Researcher: A lone tyrosine sits on a helix in this site on arsenate reductase from Flammeovirgaceae, and the binder is a nanobody.

The target is: MHKIGDPSTIELYVRKDEYKDKQTIALAKSLGRNVHVHDIGTDAFTKTIWKDILKKLNLTPKELMNKANPYYQKNIRGKDFDSEGWLDVLMHHPFLIKAPIAVWKNKVKLLNSPQDLLKI

The starting design is: QVQLQESGGGLVQPGGSLTLSCAASGYISSNSIMGWFRQAPGKENEGVAAIQLSNGDTTYADSVKGRFTISRDNAKDTVYLRMNSLKPEDTAIYYCASFYFDPETEKYYPYWGQGTQVTVSS

Predicted complex (target, then binder):
Amino acid sequence: MHKIGDPSTIELYVRKDEYKDKQTIALAKSLGRNVHVHDIGTDAFTKTIWKDILKKLNLTPKELMNKANPYYQKNIRGKDFDSEGWLDVLMHHPFLIKAPIAVWKNKVKLLNSPQDLLKI
Amino acid sequence: QVQLQESGGGLVQPGGSLTLSCAASGYISSNSIMGWFRQAPGKENEGVAAIQLSNGDTTYADSVKGRFTISRDNAKDTVYLRMNSLKPEDTAIYYCASFYFDPETEKYYPYWGQGTQVTVSS
């Protein structure tokens, strides 16, 4: 079996109950990577972690939110905050954070599909 | 069991084009991801391009984006890599791979081809 890339640990920020995210975890493992899973729905995260992820993604907190979510459309759409205010919104509504997010060797990527792992 | 066989490799001049083919013997689930990987001498195996068979979504390594195109034959279990504007840095053994996700075990099962050499040289 071929190994893909460096076997160092990949950090996956996922929703463990989402099928696409389960596929992402399984694919990372099949490539021979050490996988550390963070469940966005249940785990505690710091502002510092999210600031670093956002910086490396080159995204604002608002851009990392799933705007198609009915809660966003009903309760958040149309409101305006400064950058710190939007970060606070993100932190108080972790269910709105887009996933999965992969972190490996100081690179961060928001995955649209599991196969995006193959280019990290 | 699935067996993958690459073809279409060879020697080409810089700026040239080449199309690789990956033929499967056996059934490939529409639930599979198929991809191309390459290994240059002294380097690690790296992903080049991949396609999700269920919906046709593709992904590319940054080093080949805009120059390479992955595609599939809808009627056949064959995947292609069209390589344009080839550079000496693209010289490698190119491998086709298939990744099947089994929802019961929640695991991906990889299958690898034997590789085809691509050499870009004056």

With both chains numbered sequentially, rather than by an antibody scheme, how do they meet?

Modeller: All the structures and effects on binding here are computed, not measured. The target's Tyr19 begins a helical face running through Lys22, Gln23, Ala26, Leu27, Ser30 and Leu31, which the binder's CDR3 covers. CDR2 meets another helical stretch, around target Gln115 and Leu118, while the framework lies against target His2 and Ile4.

Researcher: The first trial is Phe101→Ser, in CDR3. Does it improve binding?

Modeller: No, it is a predicted regression. The phenylalanine rests against target Tyr19, Gln23 and Ala26, and with serine the complex cannot be placed reliably. A small polar side chain probably leaves that surface uncovered. The starting sequence remains the working design.

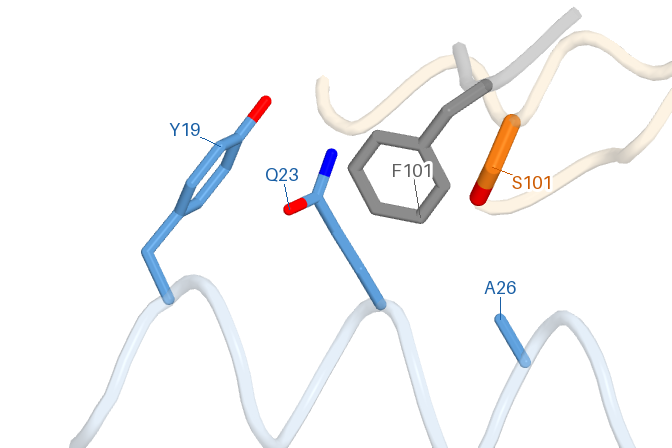
Phe101→Ser laid onto the earlier pose near target Tyr19, Gln23 and Ala26, with the old side chain gray, the new one orange and target residues blue. Here and below, any dashes link polar atoms that lie close in one sampled model; the description keeps to bonds found in a majority of the models.

Researcher: Would Thr58→Tyr + Pro110→Asn bind better or worse?

Modeller: Far better, by prediction, and both mutations are carried forward. In CDR3, Asn110 settles against target Ser30, where proline had no steady contact. CDR2 position 58 only grazes target Gln115 either way. Binder Asn31 also gains a backbone hydrogen bond to target Gln23, though Tyr108 loses its contacts with Gln23 and Leu27. This trial alone cannot divide the credit.

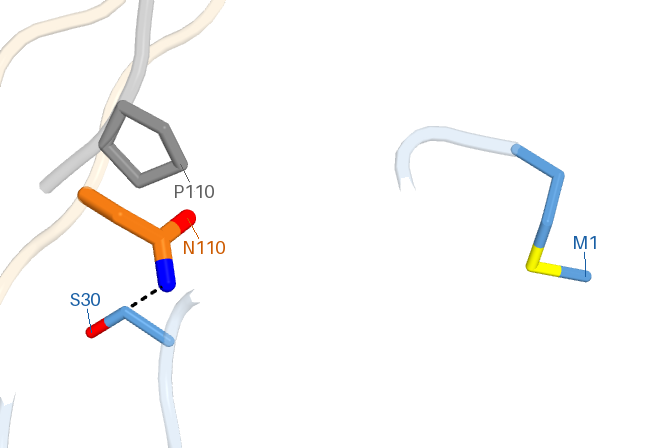
Pro110→Asn with target Met1 and Ser30.

Researcher: Does Phe101→Tyr + Asn110→Lys improve recognition?

Modeller: No, predicted recognition worsens sharply, and no dependable pose emerges. Phe101 had a backbone hydrogen bond to target Tyr19 and lay along the helix through Ala26, while Asn110 met Ser30. The added hydroxyl or the long, charged lysine might be responsible, or both.

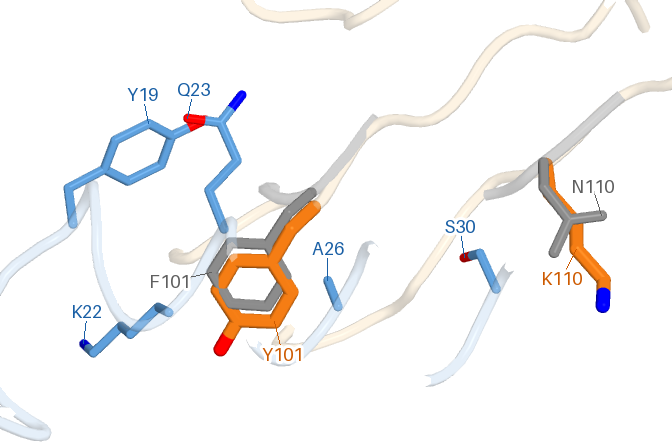
Phe101→Tyr + Asn110→Lys with target Tyr19, Lys22, Gln23, Ala26 and Ser30.

Researcher: How is binding affected by Phe99→Ile + Glu106→Val, both in CDR3?

Modeller: Negatively, in the prediction. Phe99 covers target Leu27, Ser30 and Leu31, whereas isoleucine trades Leu31 for Ala26. Valine cannot keep Glu106's salt bridge to target Lys22. The pose shifts, and framework Phe37 and Asn45 leave target Ile4. Either mutation could contribute.

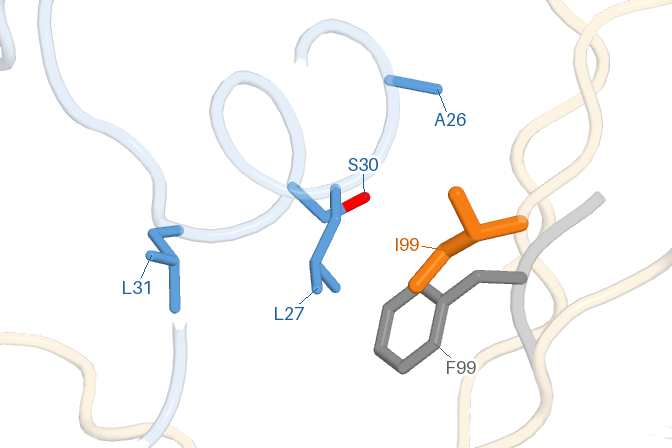
Phe99→Ile with target Ala26, Leu27, Ser30 and Leu31.

Researcher: Is Gln52→Leu + Tyr58→Ile, in CDR2, an improvement?

Modeller: Yes, a predicted improvement, and it becomes the working design. Position 52 only brushes target Gln23 and Gln115, with leucine also skimming Pro114, and position 58 stays at the fringe of Gln115. Binder Asn31 gains contact with target Tyr19, but the mutated residues' own contacts don't explain the result.

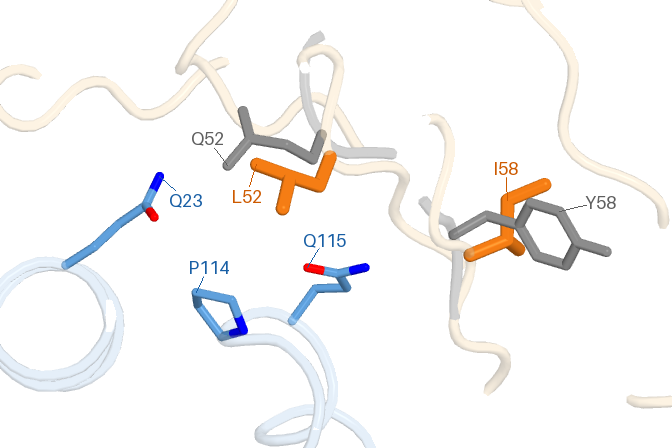
Gln52→Leu + Tyr58→Ile with target Gln23, Pro114 and Gln115.

Researcher: Would Tyr108→Phe, in CDR3, bind better or worse?

Modeller: Neither; it is predicted to be about the same, so tyrosine stays. Without the hydroxyl, the ring keeps target Ala26 and exchanges Lys29 for Leu27 and Ser30. Binder Asp62 gains a salt bridge to target Lys119, while Asn31 loses Tyr19. The hydroxyl appears dispensable.

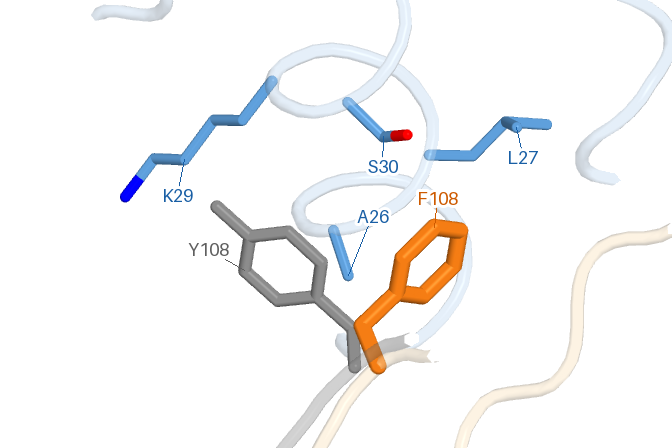
Tyr108→Phe with target Ala26, Leu27, Lys29 and Ser30.

Researcher: Does Phe101→Asp give better recognition?

Modeller: No, it is predicted to be far worse, with no trustworthy pose. Although target Lys22 is nearby, the ring also covered Tyr19, Gln23 and Ala26. A short carboxylate is costly to bury and probably cannot replace that broad contact.

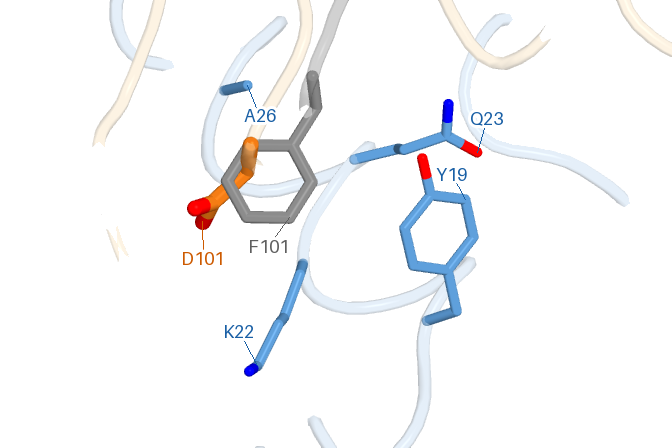
Phe101→Asp with target Tyr19, Lys22, Gln23 and Ala26.

Researcher: What does Phe99→Tyr + Phe101→Ile do to binding?

Modeller: It greatly weakens predicted binding. Ile101 keeps the backbone hydrogen bond to target Tyr19 and much of the packing, but misses Ala26. Tyr99 loses target Leu27 and Leu31 and only grazes Ser30. Binder Phe37 and Asn45 also come off target Ile4. Both CDR3 positions are disturbed, so neither can be singled out.

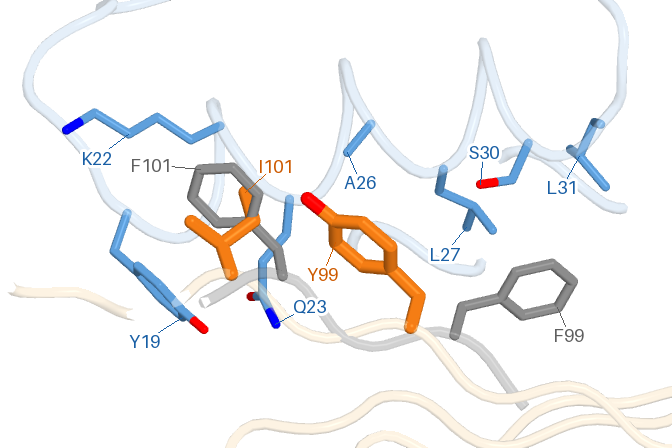
Phe99→Tyr + Phe101→Ile with the target helix from Tyr19 to Leu31.

Researcher: Is the reversion Asn110→Pro an improvement?

Modeller: No, it is a large predicted regression. Proline hardly reaches target Ser30, and binder Asn31 loses both Tyr19 and its hydrogen bond to Gln23. Proline restricts the backbone and donates no hydrogen bond, so it may seat the loop differently. This suggests position 110 mattered in the earlier gain with Thr58→Tyr.

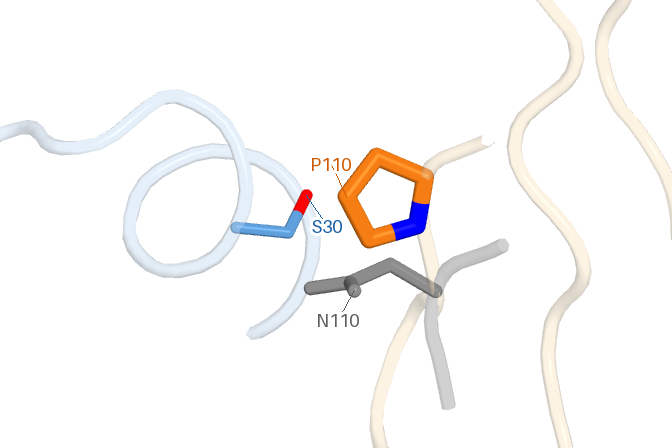
Asn110→Pro with target Ser30.

Researcher: Would Ala50→Ile, in CDR2, bind better or worse?

Modeller: Far worse, according to the prediction, which cannot settle on a pose. Alanine's methyl group already lies against target Gln115, so there is probably no room for a larger, branched side chain.

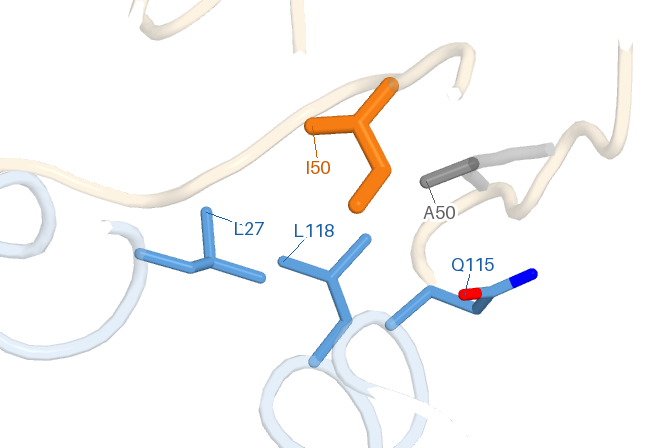
Ala50→Ile with target Leu27, Gln115 and Leu118.

Researcher: Does Phe99→Tyr alone improve recognition?

Modeller: No, predicted recognition falls steeply. The ring still meets target Leu27 and Leu31 but loses Ser30, and binder Asn31 and Ile33 both let go of target Gln23. A hydroxyl probably fits poorly beside those leucines and displaces the neighbouring loops. This mutation could by itself account for the loss when paired with Phe101→Ile.

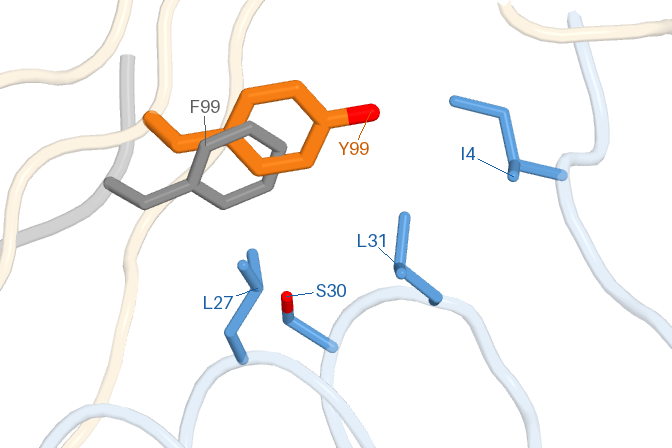
Phe99→Tyr with target Ile4, Leu27, Ser30 and Leu31.

Researcher: How does Thr59→Arg, in CDR2, affect binding?

Modeller: Very negatively, as modelled. Threonine hydrogen-bonds to target Asp116 and nestles against Gln115 and Lys119. Arginine makes a salt bridge to Asp116, hydrogen-bonds to Ser113 and reaches Ile120. Yet binder Asn31 loses its contact with target Tyr19, and Phe101 its hydrogen bond there. The longer side chain may gain local contacts at the expense of the overall fit.

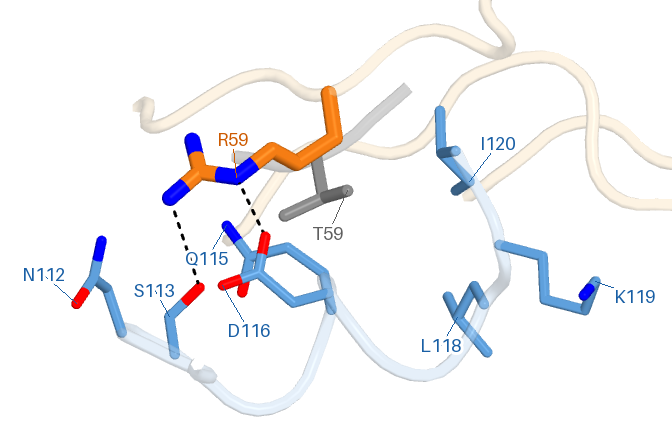
Thr59→Arg with target Ser113, Gln115, Asp116, Lys119 and Ile120.

Researcher: Does Ile33→Leu + Ala50→Val represent an improvement?

Modeller: No, a large regression is predicted. In CDR1, Leu33 moves from target Gln23 and Pro114 to Gln115, while Val50 adds Leu118 to its Gln115 contact. Hydrogen bonds from binder Asn31 to target Gln23 and from Asp57 to Ser113 disappear. Crowding at position 50 would fit the isoleucine result, but Leu33 may contribute too.

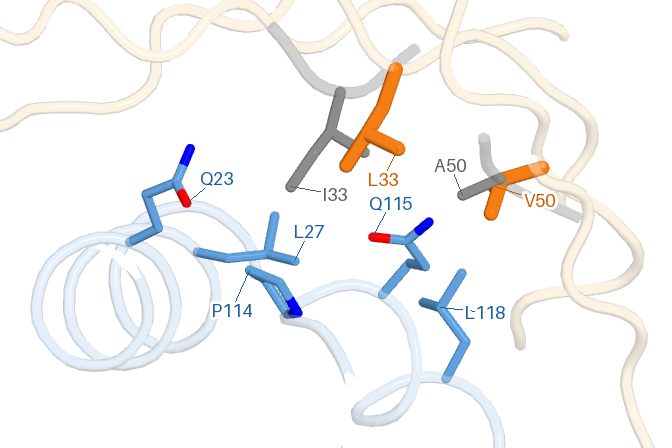
Ile33→Leu + Ala50→Val with target Gln23, Leu27, Pro114, Gln115 and Leu118.

Researcher: Would Leu52→Gln + Glu106→Asp bind better or worse?

Modeller: About the same, by prediction, so neither is kept. Gln52 hydrogen-bonds to target Gln23, which leucine only brushed, and the shorter Asp106 preserves the salt bridge to Lys22. Unless the effects cancel, both positions have some latitude.

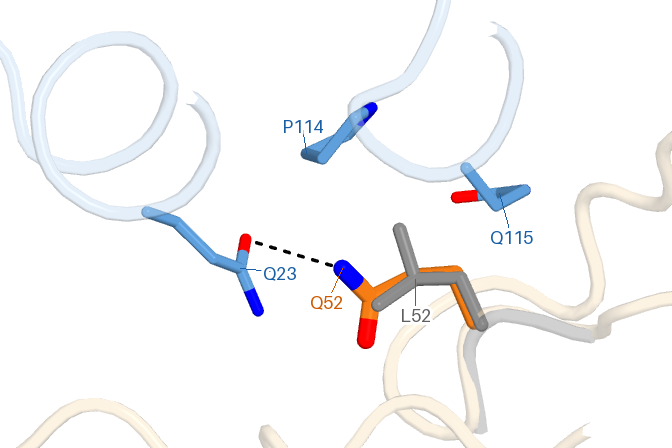
Leu52→Gln with target Gln23, Pro114 and Gln115.

Researcher: Does Tyr108→Arg confer improved recognition?

Modeller: Yes, predicted recognition improves, and arginine joins the working design. It keeps tyrosine's contacts with target Ala26 and Lys29 and adds a hydrogen bond to Ser30. Binder Asn110 switches from resting against Ser30 to hydrogen-bonding with it, and Asp62 pairs with target Lys119, though Phe101 loses Gln23. That salt bridge also appeared with Phe108 without benefit, so the bonds to Ser30 are the likelier explanation.

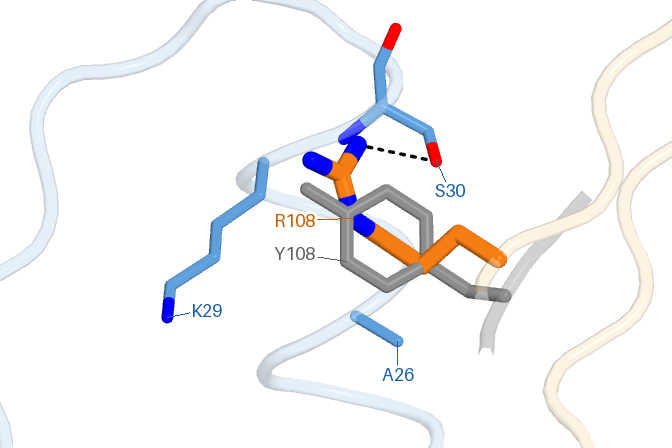
Tyr108→Arg with target Ala26, Lys29 and Ser30.

Researcher: How is binding affected by Phe101→Ala + Pro103→Ile?

Modeller: Predicted binding suffers badly. Ala101 gives up target Tyr19 and Lys22 and scarcely reaches Ala26. Further along CDR3, Ile103 keeps proline's Tyr19 contact and adds Lys22, evidently without compensating. Losing the ring is the likely cause, given the serine and aspartate results, though this pair doesn't isolate it.

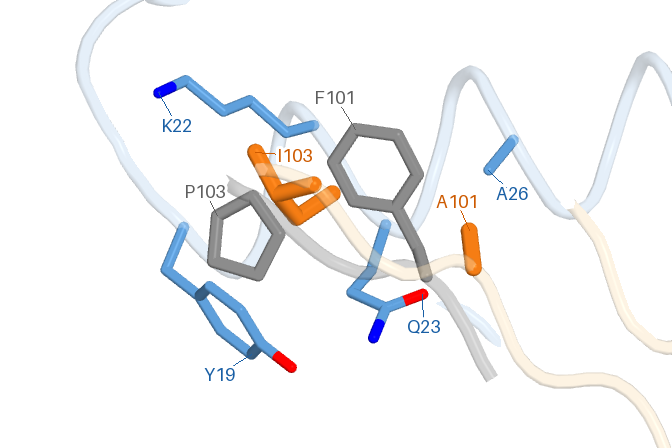
Phe101→Ala + Pro103→Ile with target Tyr19, Lys22, Gln23 and Ala26.

Researcher: Is Glu106→Asp + Asn110→Ser an improvement?

Modeller: No; predicted binding is neither better nor worse, and the working design stands. Asp106 forms a salt bridge to target Lys22, which glutamate by now only skims, while Ser110 loses the hydrogen bond to target Ser30. These changes may offset each other, or both may matter little.

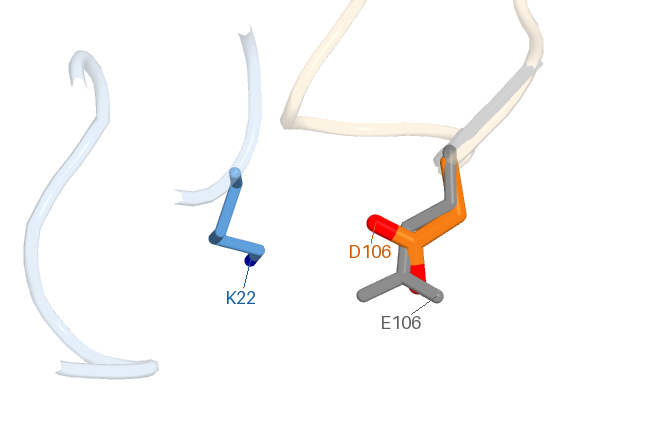
Glu106→Asp with target Lys22.

Researcher: Would Pro103→Arg bind better or worse?

Modeller: Neither; the prediction is about level, and proline stays. Both residues lie against target Tyr19, so this position seems to accept quite different side chains.

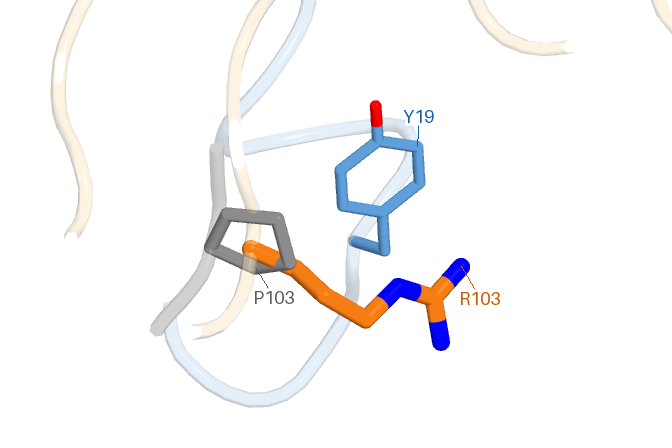
Pro103→Arg with target Tyr19.

Researcher: Which design is best overall?

Modeller: The one carrying Gln52→Leu + Thr58→Ile + Tyr108→Arg + Pro110→Asn. It is predicted to bind far better than the start, with a confidently modelled interface.

Its sequence is: QVQLQESGGGLVQPGGSLTLSCAASGYISSNSIMGWFRQAPGKENEGVAAILLSNGDITYADSVKGRFTISRDNAKDTVYLRMNSLKPEDTAIYYCASFYFDPETEKRYNYWGQGTQVTVSS

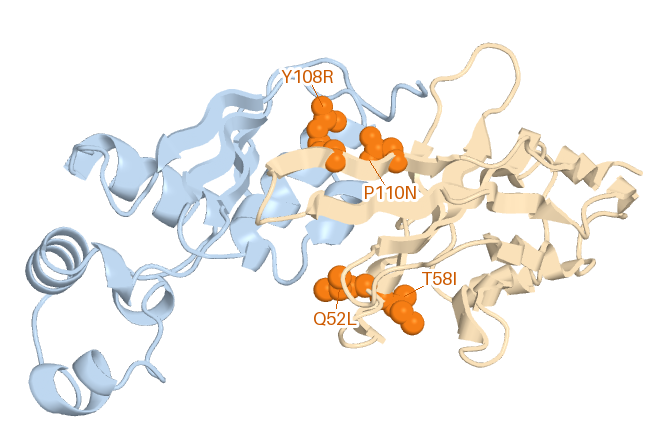
The final complex, with the target pale blue, the binder pale orange and side chains that differ from the start as orange spheres.

Researcher: What does this target want from a binder?

Modeller: The predictions favor phenylalanines at binder positions 99 and 101, the first over target Leu27 and Leu31, the second over Tyr19, Lys22 and Ala26. Beside them, they favor hydrogen-bonding side chains around target Ser30, with arginine at 108 and asparagine at 110, although serine at 110 is tolerated alongside Asp106.

Against the target's Gln115 helix, they favor compact residues: alanine at 50 and threonine at 59. Binder Asn31 and Ile33 on target Gln23, and framework Phe37, Asn45 and Trp112 around target Ile4, complete the modelled interface, though none is tested alone. Binder positions 52, 103 and 106 look more forgiving.

The predictions argue against small polar or acidic residues at 101, a hydroxyl on the ring at 99, proline at 110, and extra bulk at 50 or 59, even when that bulk brings a salt bridge.